# Editing a minibinder for a Cellvibrionales zinc-ribbon protein

The target is a zinc-ribbon domain containing protein from Cellvibrionales.

Target sequence: MRNRVPLNKEAYSDESKQSIGWEYLGKEYRDISYTCKKCKNKAIFTAREQKEYFEVQKKYMWTKRTLCSVCWKEIKQIKSELASLEQRYIERKLELKSDRKFLLRWLQLLLEYPKYGKPKNSSKIASIEKALSEATDT

Starting binder: MSEESEELLKKIIKLIKRLVKRAEEDFDDNSPDIREFNKEIRELLKQADEEVVEKVIAVEFENNPRLEVPKN

Co-folded model of the target and the binder:
């Protein structure tokens, strides 16, 4: 007997219920194979994971999984650290503007982030590269 | 289909493609952009005749594996 995971569209997020496609949601989930945008390995978004994702976590019904679980955890850590570095820079700009170790870590993460299929922040990268060239004039 | 309906259909499909693209790039579904795209699509669909709505639904079926044709 096939493993069936029933789909309860009434448990979807309020934003999903506003979508025209919500009325056409089927009766069950099925496994979806995809290719991770970072590591390029084949991955499966299982029917059980989909139910948890859309019905419990209330993710928007059009959201697609593009990263395997390993790469997903990696990019969440990168995103969190990028937010922290930016906040520290705003608060201590005069000090950190010439802190080479700080700027190199920030640059490393800004260059790593797009490898996960995210947009490249080219303007910030250029700004940090300029600050680095000024910091190394010793 | 009228020229007016064709232009409306193209506008709706363009917004759906942007919504799909945004959802792929943002795995945090609390994005205000997703809410605004969905709202705009629904407002445009209020102006659409049945033929335009049917074509939009067909596009959504092509792009979402969880959608199914209603049973008889």
């Amino acid at each position: 007997m096939r493993n069936r995971v029933p789909l309860n569209k009434e448990a979807y997020s309020d934003e999903s219920k506003q979508s025209i496609g919500w009325e056409y949601l089927g009766k069950e989930y099925r496994d979806i194979s995809y290719t991770c945008k970072k590591c390029k390995n084949k991955a499966i978004f299982t029917a059980r994971e989909q139910k948890e994702y859309f019905e419990v976590q209330k993710k928007y019904m059009w959201t697609k999984r593009t990263l395997c679980s390993v790469c997903w955890k990696e990019i969440k850590q990168i995103k969190s650290e990028l937010a922290s570095l930016e906040q520290r820079y705003i608060e201590r700009k005069l000090e950190l503007k010439s802190d080479r170790k700080f700027l190199l870590r920030w640059l490393q993460l800004l260059l790593e982030y797009p490898k996960y299929g995210k947009p490249k922040n080219s303007s910030k990268i250029a700004s940090i590269e300029k600050a680095l060239s000024e910091a190394t004039d010793t | 289909m009228s020229e007016e309906s064709e232009e409306l259909l193209k506008k709706i499909i363009k917004l759906i493609k942007r919504l799909v693209k945004r959802a792929e790039e943002d795995f945090d579904d609390n994005s205000p952009d997703i809410r605004e795209f969905n709202k705009e699509i629904r407002e445009l669909l209020k102006q659409a005749d049945e033929e335009v709505v049917e074509k939009v639904i067909a596009v959504e079926f092509e792009n979402n594996p969880r959608l199914e044709v209603p049973k008889n």

Every structure and binding outcome here is computed, not measured.

## Step 1: p.Arg42Lys/p.Ile57Val/p.Arg66Leu

The starting binder is our template. Its Arg42 hydrogen-bonds to target Gln18, and Ile57 rests on target Ile20 and Tyr24. Its loop residue Arg66 lies against target Tyr29 and Phe54, bonding to Gln50 and the Gly26 and Met61 backbones. Do these edits reduce predicted affinity?

No, it seems about steady, so the template stays. Lys42 still bonds to Gln18, Val57 keeps Tyr24, and Leu66 keeps Tyr29 and Gly26. The arginine's side-chain bonds may be dispensable.

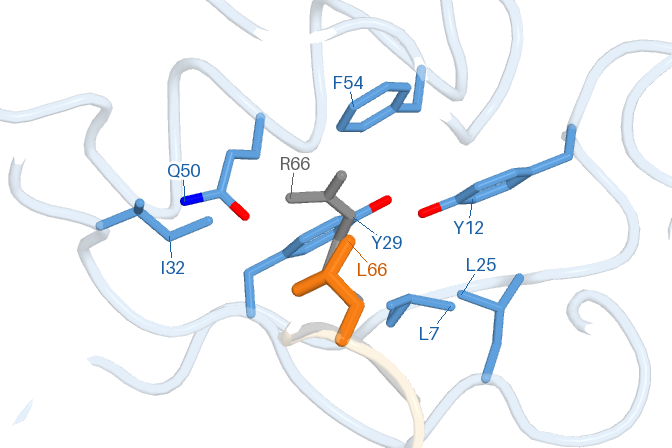
p.Arg66Leu near target Tyr29, Gln50 and Phe54, with the old side chain gray, the new orange and target residues blue. Each close-up shows one of several predicted models, with close polar atoms joined by dashes; only those that persist from model to model count as bonds in the text.

## Step 2: p.Val20Gln/p.Glu25Leu

Val20, in the first helix, packs against target Trp62, while loop residue Glu25 grazes target Lys118 and Pro119. Is predicted binding worse or better?

Worse. Leu25 settles against both neighbors, but Gln20 hardly reaches Trp62. Giving up a nonpolar contact with that ring may outweigh the gain.

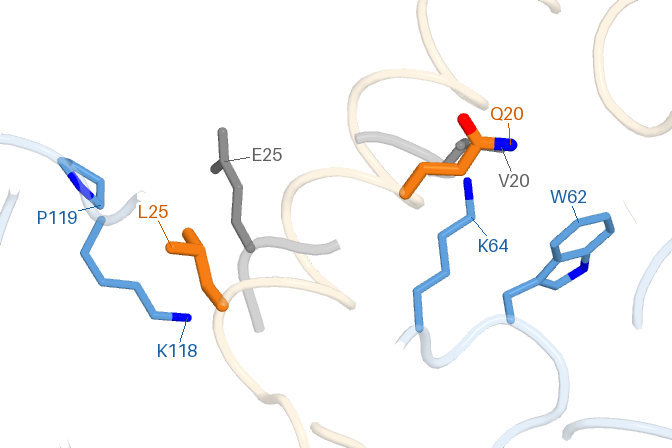
p.Val20Gln/p.Glu25Leu with target Trp62, Lys118 and Pro119.

## Step 3: p.Arg42Glu/p.Leu67Lys

Arg42 bonds to the target's Gln18 backbone, and loop residue Leu67 nestles against target Gly21, Tyr24 and Leu25. What is the expected outcome?

Probably diminished binding. The modelled complex is too uncertain to read contacts from. A charge on Leu67's nonpolar patch could be costly, as could reversing the charge at 42.

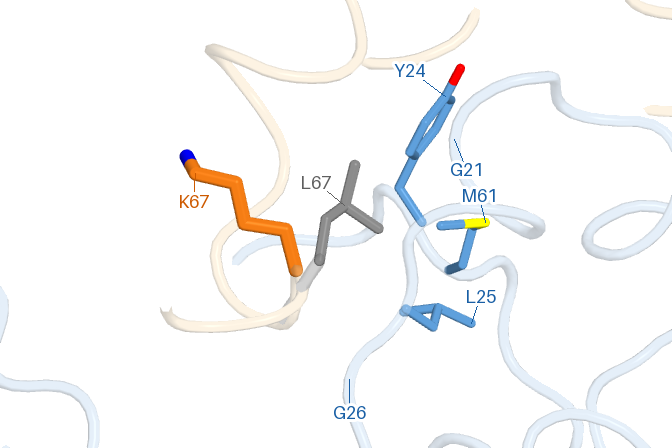
p.Leu67Lys beside target Gly21, Tyr24 and Leu25.

## Step 4: p.Phe27Tyr/p.Ile34Gln/p.Leu45Met

Loop residue Phe27 touches target Trp72, Ile75 and Lys118. In the second helix, Ile34 meets target Tyr60 and Leu45 meets target Ile20. Would swapping all three be an upgrade?

No, a predicted downgrade, with no reliable placement on the target. Two edits add polar groups at hydrophobic contacts, a plausible but unproven cause.

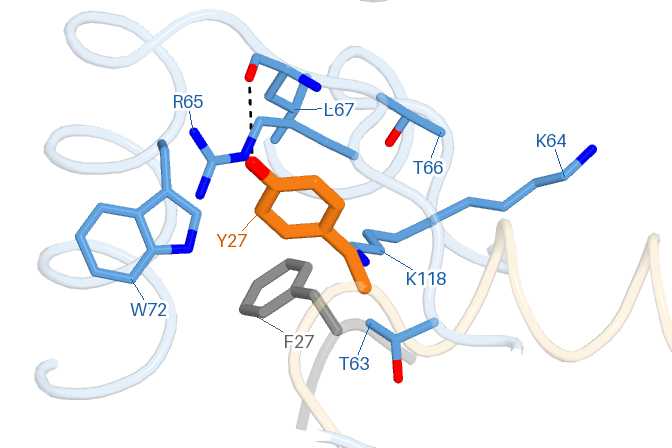
p.Phe27Tyr near target Trp72 and Lys118.

## Step 5: p.Ile57Met/p.Asn64Tyr/p.Pro70Tyr

Ile57, in the third helix, touches target Ile20 and Tyr24. In the following loop, Asn64 touches target Trp62 and Pro70 target Tyr24. Does this variant lose or gain affinity?

It is predicted to lose affinity. Met57 keeps both partners and Tyr64 adds contacts, but Tyr70 leaves Tyr24. Binder Glu60 also loses target Ile20, and Arg66 its bond to target Gln50. The bulkier loop may sit less well.

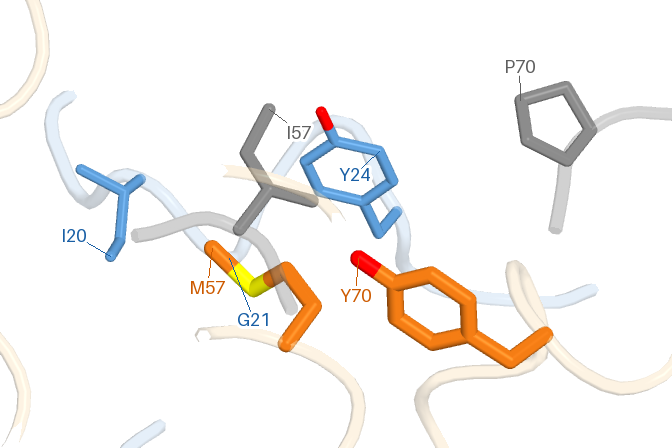
p.Ile57Met/p.Pro70Tyr around target Ile20 and Tyr24.

## Step 6: p.Glu24Asp/p.Asp29Tyr

In the first loop, Glu24 leans on target Lys64, and Asp29 bonds to the backbones of target Lys59 and Tyr60. Do the edits leave the target bound more firmly?

No, about as firmly in the model, and neither is kept. Asp24 bonds through its backbone to target Lys118, and Tyr29 packs on target Tyr60. This loop seems able to trade contacts.

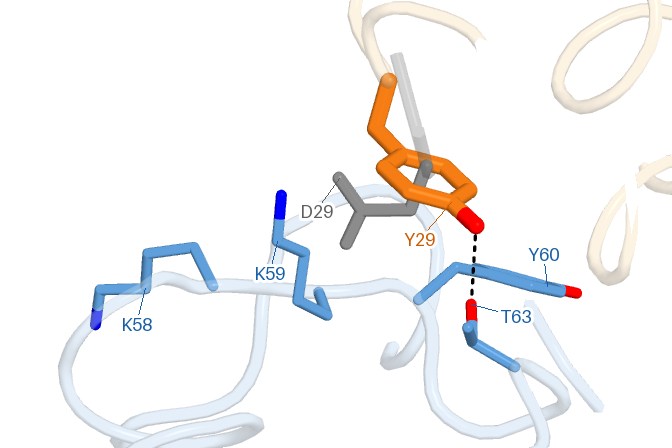
p.Asp29Tyr beside target Lys59 and Tyr60.

## Step 7: p.Leu19Ile/p.Glu68Asn

Leu19, in the first helix, touches target Tyr60. Loop residue Glu68 pairs backbones with target Tyr24 and rests on Gly26. Does this pair reduce predicted affinity?

Yes, it seems to decrease. Ile19 shifts to target Trp62, and Asn68 makes no lasting contact. Losing the backbone pairing may loosen the binder's tail.

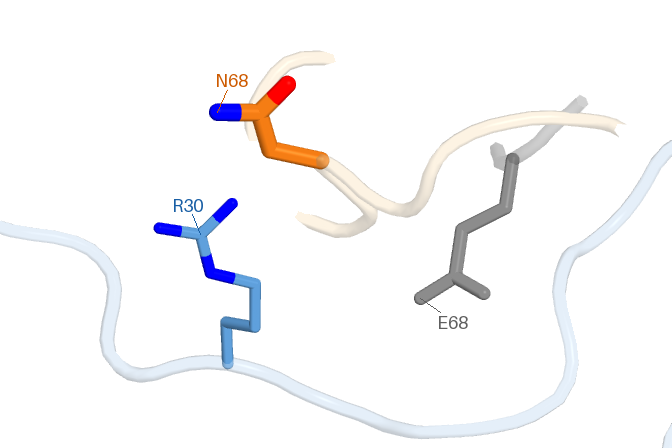
p.Glu68Asn near target Arg30, with the old binder laid onto the new pose.

## Step 8: p.Asn38Tyr/p.Glu60Trp

Asn38, in the second helix, touches target Ser19 and hydrogen-bonds to Tyr60. Glu60, in the third, lies on target Ile20 and Trp62 and bonds to the Gly21 backbone. Is modelled binding worse or better?

Worse, and the binder's position becomes uncertain. Two large rings may overcrowd this close-fitting region.

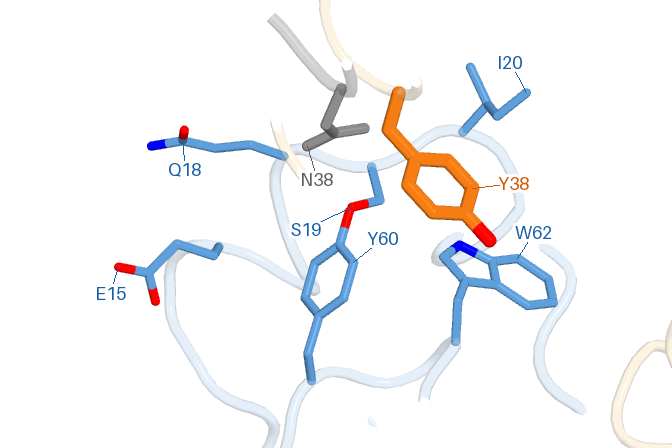
p.Asn38Tyr among target Ser19, Ile20, Tyr60 and Trp62.

## Step 9: p.Val20Thr/p.Phe61Tyr/p.Arg66Pro

Val20 touches target Trp62, Phe61 touches target Tyr24, and Arg66 pairs backbones with target Gly26. What outcome should we expect?

Probably greatly diminished binding, with no dependable model of the complex. Proline lacks a backbone NH and restricts the chain, so it could break the Gly26 pairing, though the other edits may contribute.

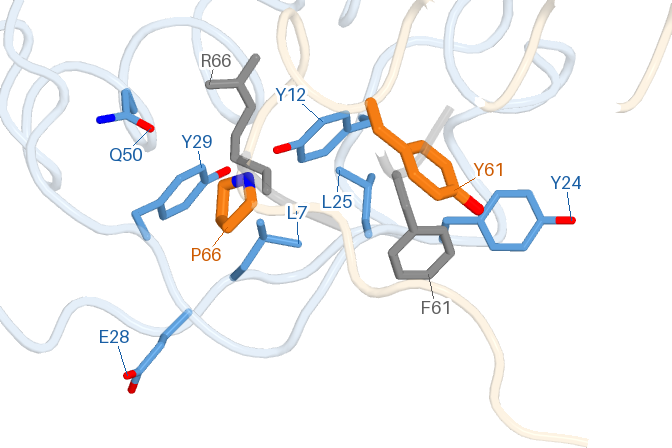
p.Phe61Tyr/p.Arg66Pro near target Tyr24, Leu25 and Tyr29.

## Step 10: p.Ile57Trp/p.Phe61Trp

Ile57 and Phe61, a helical turn apart, both lean on target Tyr24. Suppose both become tryptophan: is that an upgrade?

No, a computed downgrade, without a trustworthy pose. There may be too little room for both rings.

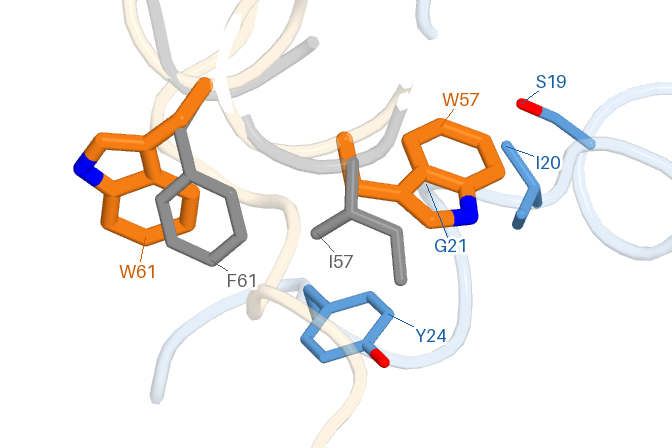
p.Ile57Trp/p.Phe61Trp near target Ile20 and Tyr24, with the variant laid onto the template's pose.

## Step 11: p.Phe61Asn/p.Glu68Gln

Phe61 packs against target Tyr24, whose backbone pairs with binder Glu68. Does this variant lose or gain affinity?

The prediction is a loss. Gln68 keeps the pairing but leaves target Gly26, and Asn61 has no stable partner. Binder Arg66 gains a bond to target Tyr12, while binder Glu24 and Asp29 shed contacts. A polar residue at 61, or the lost charge at 68, might be responsible.

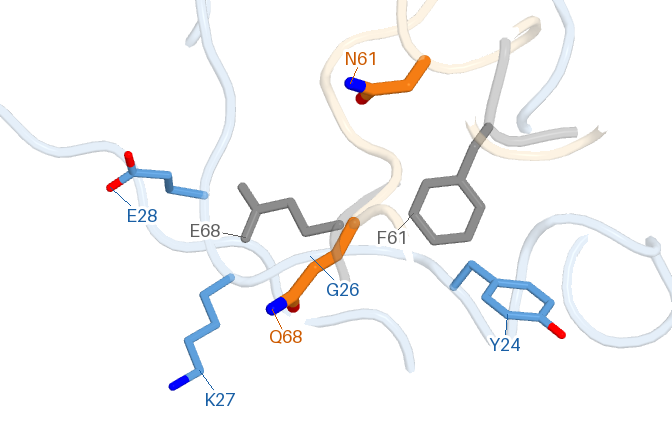
p.Phe61Asn/p.Glu68Gln with target Tyr24, Gly26 and Lys27.

## Step 12: p.Glu60Met/p.Arg66Leu

Both old residues are charged yet lie on hydrophobic surfaces: Glu60 on target Ile20 and Trp62, Arg66 on target Tyr29 and Phe54. Is the target held more firmly after these edits?

Yes, far more firmly by prediction, and this becomes the template. Met60 spans target Ile20, Tyr24 and Trp62. Leu66 adds target Leu25 while keeping Tyr29, Phe54 and the Gly26 pairing. Binder Asn38 gains a bond to the target's Ile20 backbone, though Asp29 loses contacts.

Nonpolar side chains probably cover these patches without the cost of stripping water from a charge. Leu66 brought no clear gain in step 1's combination, which points toward Met60 or the pair, but neither edit is tested alone.

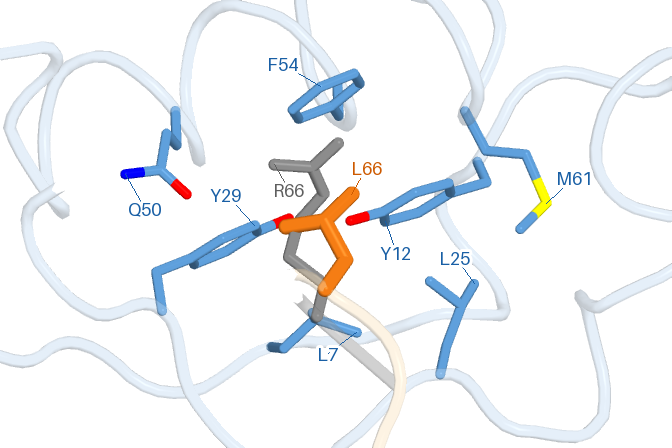
p.Arg66Leu among target Leu25, Tyr29 and Phe54.

## Step 13: p.Pro32Glu/p.Arg42Lys/p.Ile57Val

In the new template, Pro32 has no steady partner, Arg42 only brushes target Gln18, Ser19 and Ile20, and Ile57 touches target Tyr24. Do the edits reduce predicted affinity?

No, it seems about steady, and the template stands. Glu32 makes no lasting contact, Lys42 reaches Gln18 and Ile20, and Val57 keeps Tyr24. Binder Phe27 picks up target Glu15 and Tyr60. As in step 1, the conservative swaps appear tolerated.

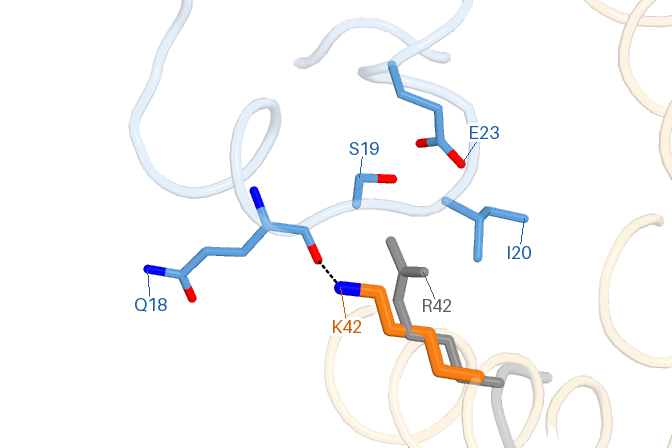
p.Arg42Lys beside target Gln18, Ser19 and Ile20.

## Step 14: p.Ile13Ser/p.Glu62Ala

Neither helical residue, Ile13 or Glu62, consistently touches the target. Is predicted binding worse or better?

Neither; it is essentially unchanged, and the edits are dropped. The replacements also stay off the target, which likely explains it.

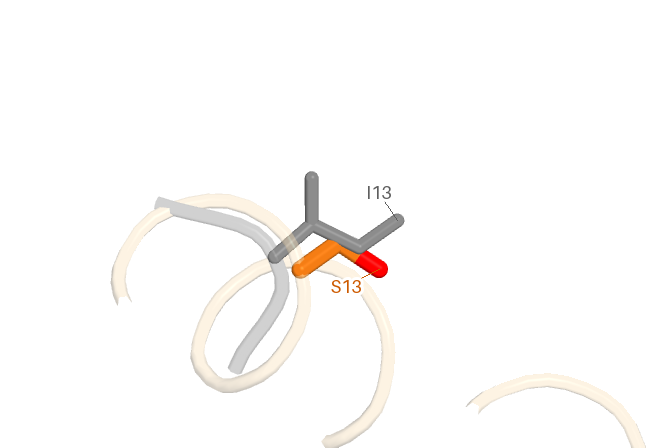
p.Ile13Ser, with no target residue close enough to draw.

## Step 15: p.Asp28Glu/p.Asn30Ser/p.Arg42Lys

In the first loop, Asp28 forms a salt bridge with target Lys59 and Asn30 touches target Glu15. Arg42 skims target Gln18 to Ile20. What is the expected outcome?

Probably unchanged binding, so the template remains. Both loop contacts vanish, while Lys42 again reaches Gln18 and Ile20. The lost contacts may be worth little, or Lys42 may offset them.

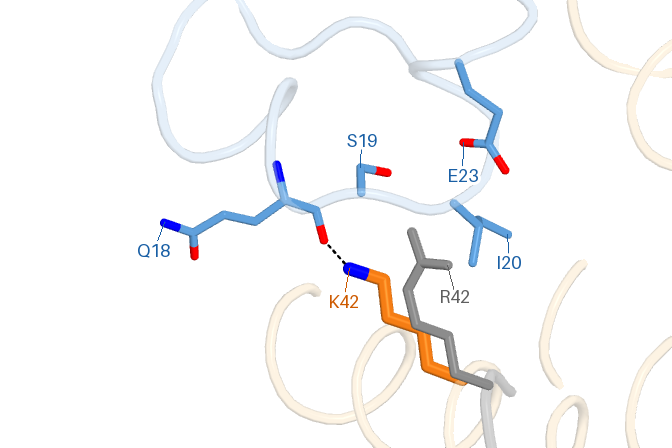
p.Arg42Lys near target Gln18, Ile20 and Glu23.

## Step 16: p.Ile57Tyr/p.Leu66Ile

Ile57 touches target Tyr24, and Leu66 fits against target Leu25, Tyr29 and Phe54. Would these swaps be an upgrade?

No, a predicted downgrade. Both keep their partners and Ile66 adds target Tyr12, but binder Met60 loses Tyr24. The larger Tyr57 may displace it, echoing the poor result with tryptophan here.

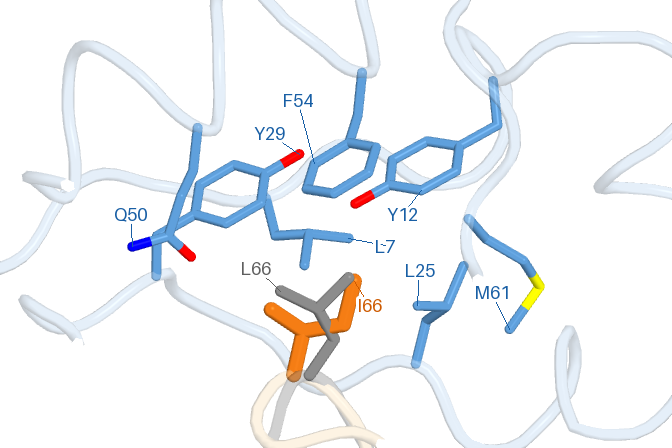
p.Leu66Ile among target Tyr12, Leu25, Tyr29 and Phe54.

## Step 17: p.Ser31Lys/p.Arg35His/p.Phe61Ile

Loop residue Ser31 has no regular partner, helical Arg35 forms a salt bridge with target Glu15, and Phe61 touches target Tyr24. Does this variant lose or gain affinity?

It is predicted to gain affinity and becomes the template. Lys31 and His35 only graze Glu15, and Ile61 makes no steady contact, so the edited positions don't explain the gain. Elsewhere, binder Glu25 bonds to target Tyr53 and the Lys64 backbone, although binder Lys21 nears the like-charged target Lys37. A reseated first loop may be the benefit.

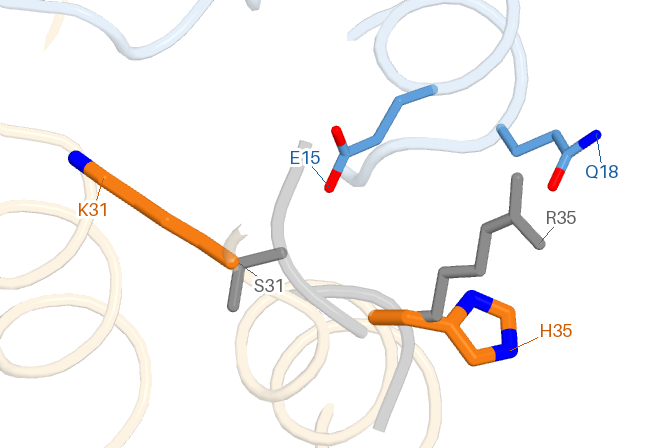
p.Ser31Lys/p.Arg35His near target Glu15 and Gln18.

## The resulting design

The best design carries p.Ser31Lys/p.Arg35His/p.Glu60Met/p.Phe61Ile/p.Arg66Leu. It is predicted to bind far better than the start, with a confidently modelled interface.

Final binder: MSEESEELLKKIIKLIKRLVKRAEEDFDDNKPDIHEFNKEIRELLKQADEEVVEKVIAVMIENNPLLEVPKN

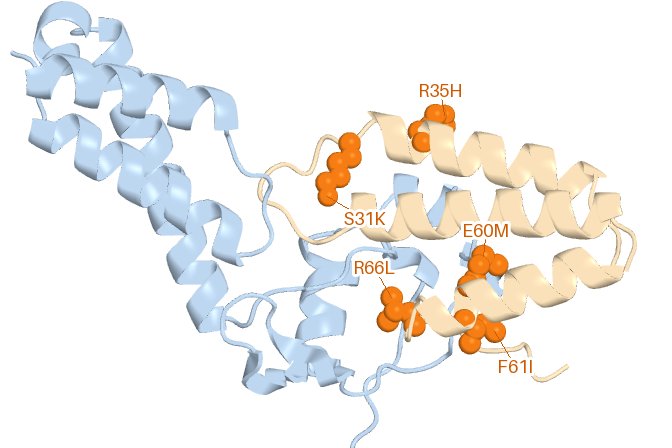
The final complex, with the target pale blue, the binder pale orange and side chains that differ from the start as orange spheres.

## What this target wants

The predictions favor nonpolar side chains of moderate size on two target patches. Binder Met60 and Leu67, helped by Leu19, Val20 and Ile57, cover the one formed by Ile20, Tyr24 and Trp62. Binder Leu66 covers Leu25, Tyr29 and Phe54.

They also favor keeping the backbone pairings of binder 66 and 68 with target Gly26 and Tyr24, and Asn38's bonds to target Ser19 and Tyr60. In the first loop, binder Phe27 rests on target Trp72 and Ile75, while acidic residues at 24, 25, 26 and 29 meet target Lys37, Arg65, Lys118 and Lys59.

Variants predicted to bind worse suggest avoiding large rings at binder 38, 57 and 60, proline at 66, and polar or charged replacements at 20, 34 and 67. All were tried alongside other edits, so each warning is an inference.